User: The target is a DUF2188 domain-containing protein from the Burkholderia cepacia complex.

Target sequence: MDHDSFRVGDHEYRFNAVPLTDGGWTTSIVHIDHGKFPPNEQRVDGSKRFATEDDARAHAEVMAHDLAKRQLDETHE

Starting antibody Fv, numbered sequentially along each chain: VH: EVQLVESGGGLIQPGGSLRLSCSASEFILSDYFMTWVRQAPGKGLEWVSIIFITGRTFYADSVKGRFSISRDDSRNTLYLQMNSLRAEDTAVYYCARLEASFKDESFDFDMAIWGQGTMVTVSS VL: QSALTQPPSASGSPGQSVTISCTGTRSDIGDDFYVSWYQQHPGKAPKLIISEVGKRPSGVPARFSGSKSGNRASLTVSGLQTEDEADYYCSSYILNVFELVFGTGTKVTVL

Reply: All structures and binding outcomes here are predictions, not measurements.

User: The first mutant combines heavy-chain F33->Y and R56->K. F33 packs against target E61, V62 and H65, and R56 against target A58 and the like-charged R57. What happens?

Reply: Computed binding drops sharply, so the starting design remains the template, the best design so far. The mutant has no reliable pose, and either conservative mutation could be responsible.

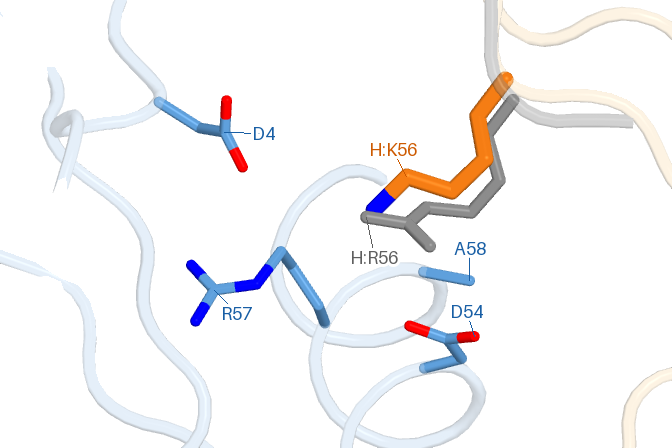
Heavy-chain R56->K near target D4, D54, R57 and A58, with the old side chain gray, the new orange and target residues blue. In every panel, a dashed line is a polar contact in that particular model; the text counts only contacts that most of the models share.

User: What about heavy-chain F58->S and F102->Y? F58 touches target A58, while F102 packs on target M63 and D66, with backbone hydrogen bonds to D66 and R70.

Reply: This scores below the template. Y102 keeps its packing and the R70 bond, but S58 makes no lasting contact. Losing the ring that covers target A58 probably contributes.

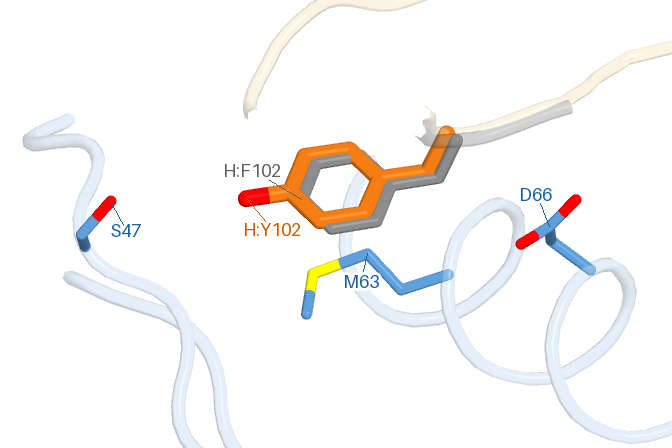
Heavy-chain F102->Y with target S47, M63 and D66.

User: Heavy-chain R56->D reverses the charge beside target R57, and light-chain D32->S replaces a salt-bridge partner of target K48. How does that fare?

Reply: A much weaker binder is expected, with no trustworthy pose. Any relief of charge repulsion apparently cannot offset what the two original side chains provide.

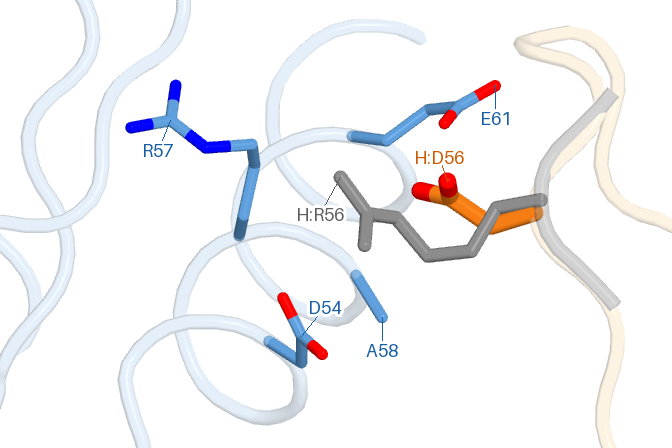
Heavy-chain R56->D, overlaid on the template's pose, with target D54, R57, A58 and E61.

User: And heavy-chain R56->E with I53->N? I53 rests on target H65, and its backbone hydrogen-bonds to target E61.

Reply: The mutant scores far below the template. Its placement is uncertain, so contacts offer no explanation.

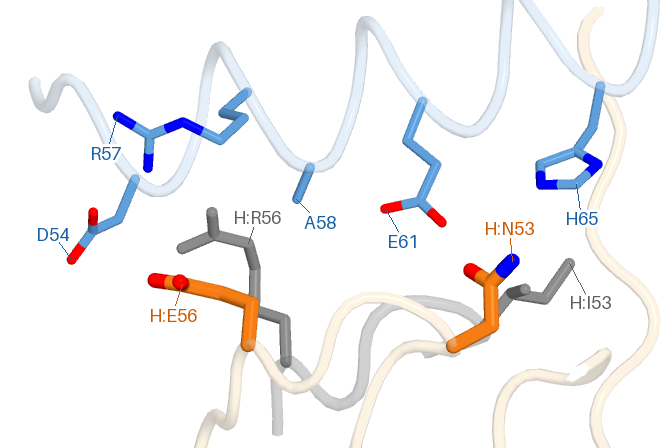
Heavy-chain R56->E and I53->N with target D54, R57, A58, E61 and H65.

User: Suppose heavy-chain R56->T accompanies heavy-chain S101->T, where the serine grazes target V62 and D66?

Reply: Computed binding falls steeply, again without a dependable pose. Lysine, both acids and threonine all fare badly at position 56, suggesting that arginine itself matters, although each comes with another mutation.

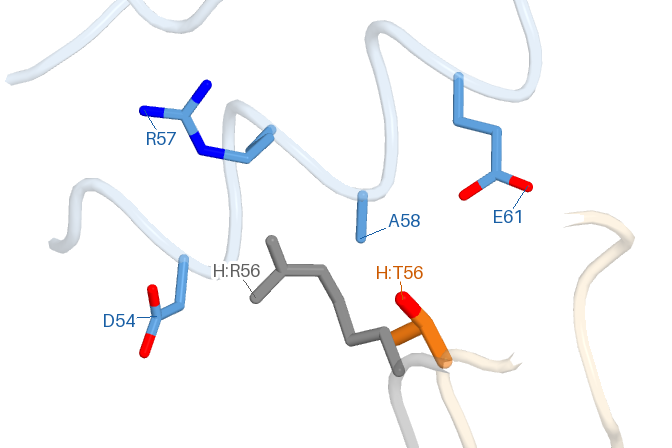
Heavy-chain R56->T with target D54, R57, A58 and E61.

User: How about heavy-chain S101->N with light-chain N96->L? N96 lightly touches target R49, F50 and D55.

Reply: Computed binding goes down. N101 hydrogen-bonds to target K69 and light-chain F98 gains packing on target D55, while L96 has no stable contact. These changes do not clearly explain the decline.

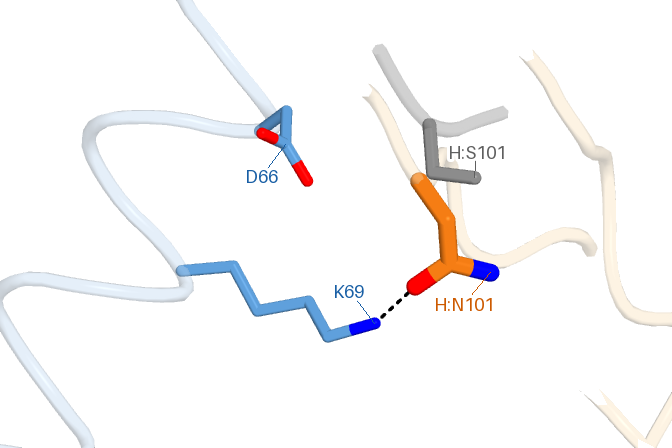
Heavy-chain S101->N with target D66 and K69.

User: Next are heavy-chain F52->L and light-chain V97->G. F52 packs on target A58 and E61, and V97 has no regular contact.

Reply: This scores above the template and replaces it. L52 keeps both contacts and G97 brushes target D55, though heavy-chain F102 loses its bond to target R70. Smaller side chains may let the loops settle closer, but neither mutation is tested alone.

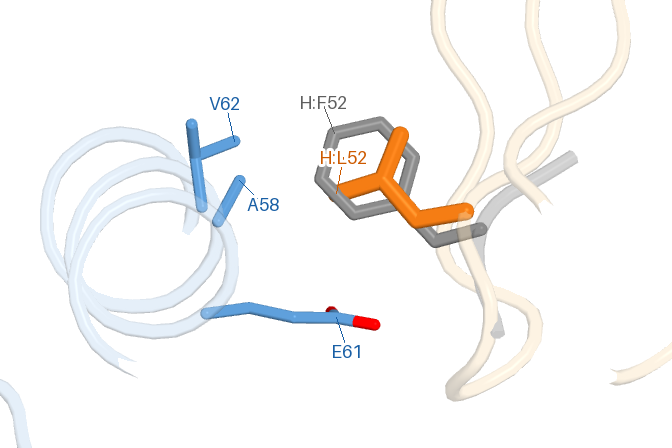
Heavy-chain F52->L with target A58, E61 and V62.

User: What do heavy-chain T54->S and A100->F do? T54 packs on target F15 and E61, hydrogen-bonding to E61 through side chain and backbone. A100 just reaches target V62.

Reply: Computed binding goes up, and both carry forward. S54 loses the packing but retains the hydrogen bonds, F100 lies against target V62 and H65, and light-chain D32 regains its salt bridge to target K48. The ring plausibly covers helix surface that alanine leaves open, though the credit may be shared.

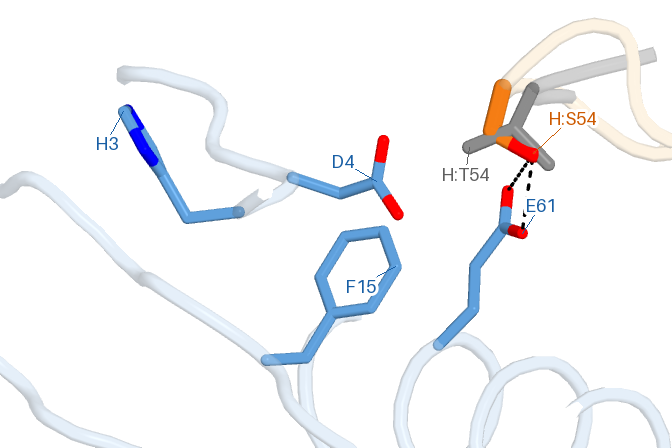
Heavy-chain T54->S with target H3, D4, F15 and E61.

User: Now take heavy-chain F100->R and F107->H. F100 covers target V62 and H65, and F107 covers target K48, H59, V62 and M63.

Reply: The pair is expected to make a far weaker binder. R100 keeps only H65, H107 keeps only V62, and neighboring contacts rearrange. Polar side chains probably suit the nonpolar V62 and M63 patch poorly.

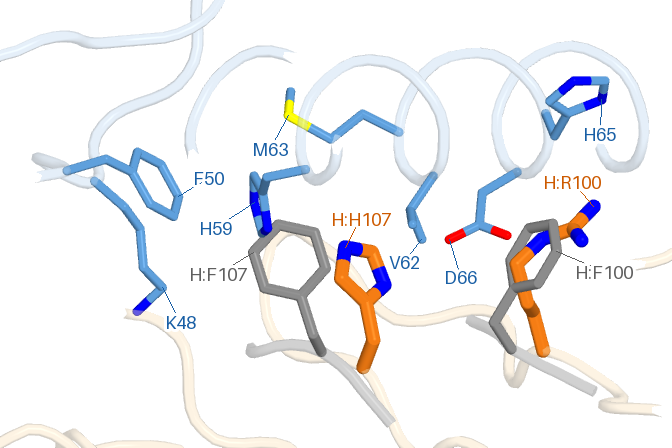
Heavy-chain F107->H and F100->R with target K48, F50, H59, V62, M63, H65 and D66.

User: What about heavy-chain F102->V with light-chain L95->E? F102 packs on target M63 and D66, its backbone bonding to D66. L95 touches target K48, F50 and H59.

Reply: A stronger binder is expected, and it becomes the template. V102 preserves the packing, with its backbone now bonding to target R70. E95 stays on F50 and forms a salt bridge with K48, while heavy-chain E105 gains packing on target G46, S47 and K48. Charge pairing is a likely contributor, though it is not isolated.

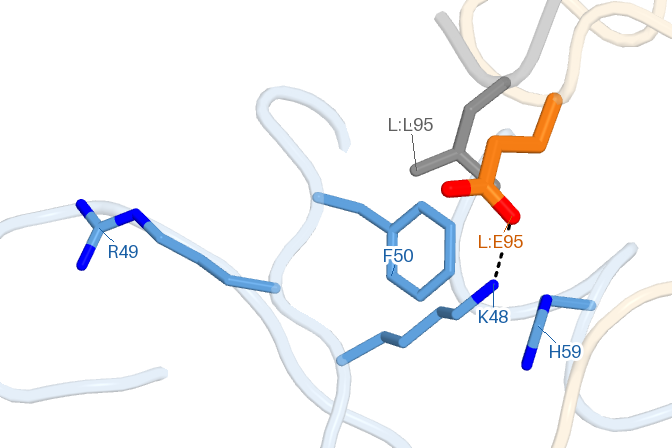
Light-chain L95->E with target K48, R49, F50 and H59.

User: And heavy-chain F107->I with light-chain N96->E? F107 now sits on target H59, V62 and M63, and N96 skims target F50, A51 and D55.

Reply: Computed binding is about level, so the template stays. I107 keeps all three contacts, and E96 only grazes D55. Hydrophobic bulk may suffice at 107, even without a ring.

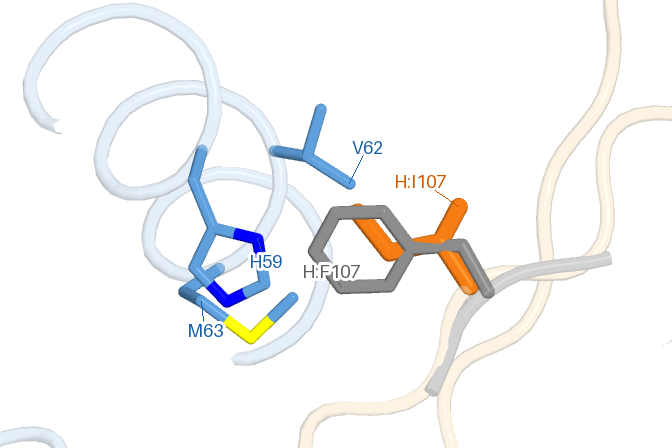
Heavy-chain F107->I with target H59, V62 and M63.

User: What if heavy-chain F107->I comes with heavy-chain D108->H, at a position without persistent target contact?

Reply: It scores alongside the template. I107 holds target H59 and V62 but loses M63, and H108 stays unengaged. A new hydrogen bond from heavy-chain S106 to target K48 may offset small losses.

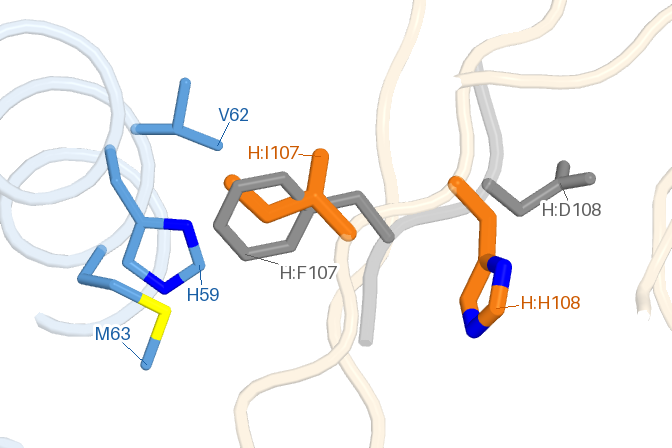
Heavy-chain F107->I and D108->H with target H59, V62 and M63.

User: And heavy-chain F107->I with light-chain D32->N? In this template, D32 no longer contacts the target steadily.

Reply: Little changes in computed binding. I107 keeps its three partners, and N32 brushes target K48. With light-chain E95 pairing with that lysine, the charge at 32 seems dispensable.

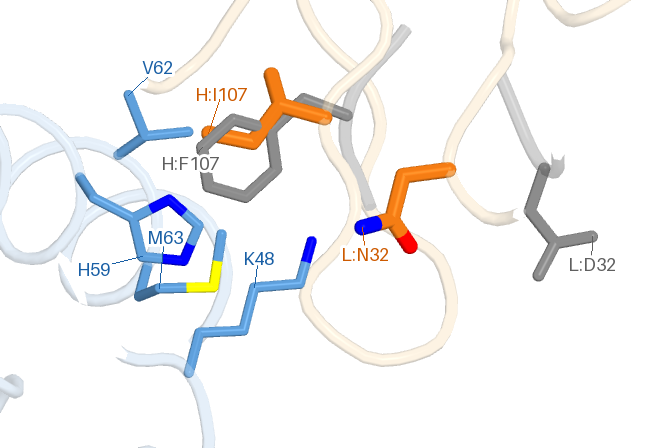
Heavy-chain F107->I and light-chain D32->N with target K48, H59, V62 and M63.

User: How does heavy-chain F107->I do with heavy-chain S106->D, where the serine barely reaches target K48?

Reply: The prediction is essentially a tie, and the template stands. D106 adds a salt bridge to K48, perhaps redundant beside light-chain E95. As in every I107 mutant, heavy-chain F109 loses target V62, which could mask a gain.

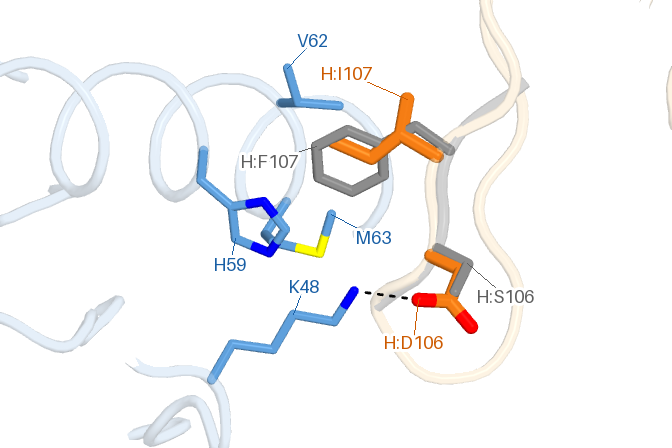
Heavy-chain F107->I and S106->D with target K48, H59, V62 and M63.

User: Consider heavy-chain F33->W with light-chain F98->V. F33 packs on target E61 and V62, and F98 on target A58 and V62.

Reply: This lands far below the template in computed binding. W33 keeps its packing and adds a hydrogen bond to E61, but V98 only skims target D55 and A58. Heavy-chain F100 and E105 lose hydrogen bonds to target K69 and H59, respectively. Valine may leave a gap, or tryptophan may crowd the interface.

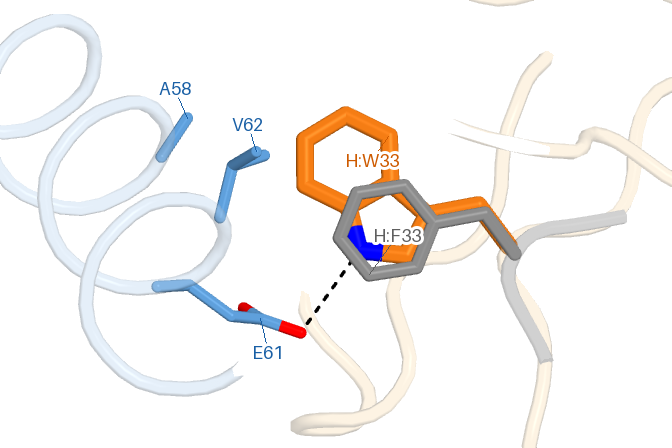
Heavy-chain F33->W with target A58, E61 and V62.

User: What about heavy-chain I28->T and light-chain I29->V? Neither isoleucine has a consistent target contact.

Reply: Computed binding holds steady, and neither is adopted. The replacements also stay clear of the target, which likely explains the indifference.

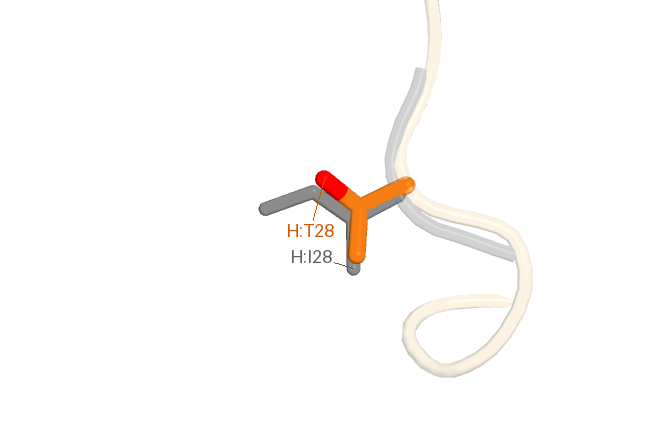
Heavy-chain I28->T, with no target residue close enough to draw.

User: Which design is best overall?

Reply: The template carrying heavy-chain F52->L, T54->S, A100->F and F102->V, plus light-chain L95->E and V97->G. It is expected to be a much stronger binder than the start, and its interface is confidently modelled.

Its sequence: VH: EVQLVESGGGLIQPGGSLRLSCSASEFILSDYFMTWVRQAPGKGLEWVSIILISGRTFYADSVKGRFSISRDDSRNTLYLQMNSLRAEDTAVYYCARLEFSVKDESFDFDMAIWGQGTMVTVSS VL: QSALTQPPSASGSPGQSVTISCTGTRSDIGDDFYVSWYQQHPGKAPKLIISEVGKRPSGVPARFSGSKSGNRASLTVSGLQTEDEADYYCSSYIENGFELVFGTGTKVTVL

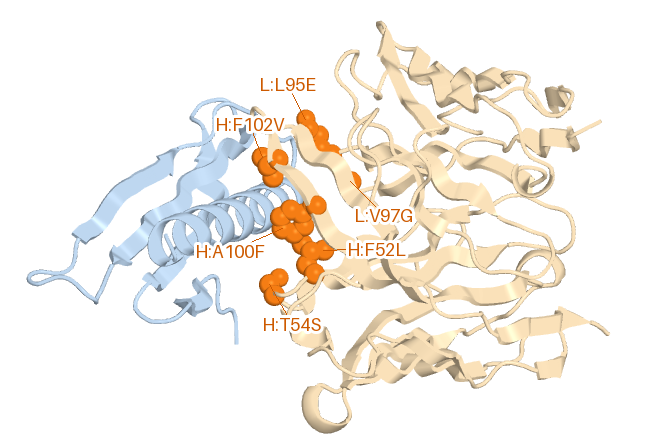
The whole final complex, with the target pale blue, the binder pale orange and side chains differing from the start as orange spheres.

User: What does this target want from a binder?

Reply: The predictions favor hydrophobic cover on the helix around target A58, V62 and M63. Heavy-chain F33, F58, F100, F107 and F109 and light-chain F98 supply rings. Smaller nonpolar residues serve at heavy-chain 52 and 102, and isoleucine is tolerated at 107.

Polar partners surround that core. Target E61 takes hydrogen bonds from heavy-chain S54 and the I53 backbone, and target D55 from the light-chain G97 backbone. Target K48 pairs with the acidic light-chain E95, while heavy-chain E105 bonds to target S47, K48 and H59. Heavy-chain R56 forms a salt bridge with target D4 in the final model, which may help explain its apparent importance.

The predictions argue against replacing that arginine, making heavy-chain 100 and 107 polar, shrinking heavy-chain F58 or light-chain F98, and enlarging heavy-chain F33. All these lessons come from paired mutations, so blame on any single position remains an inference.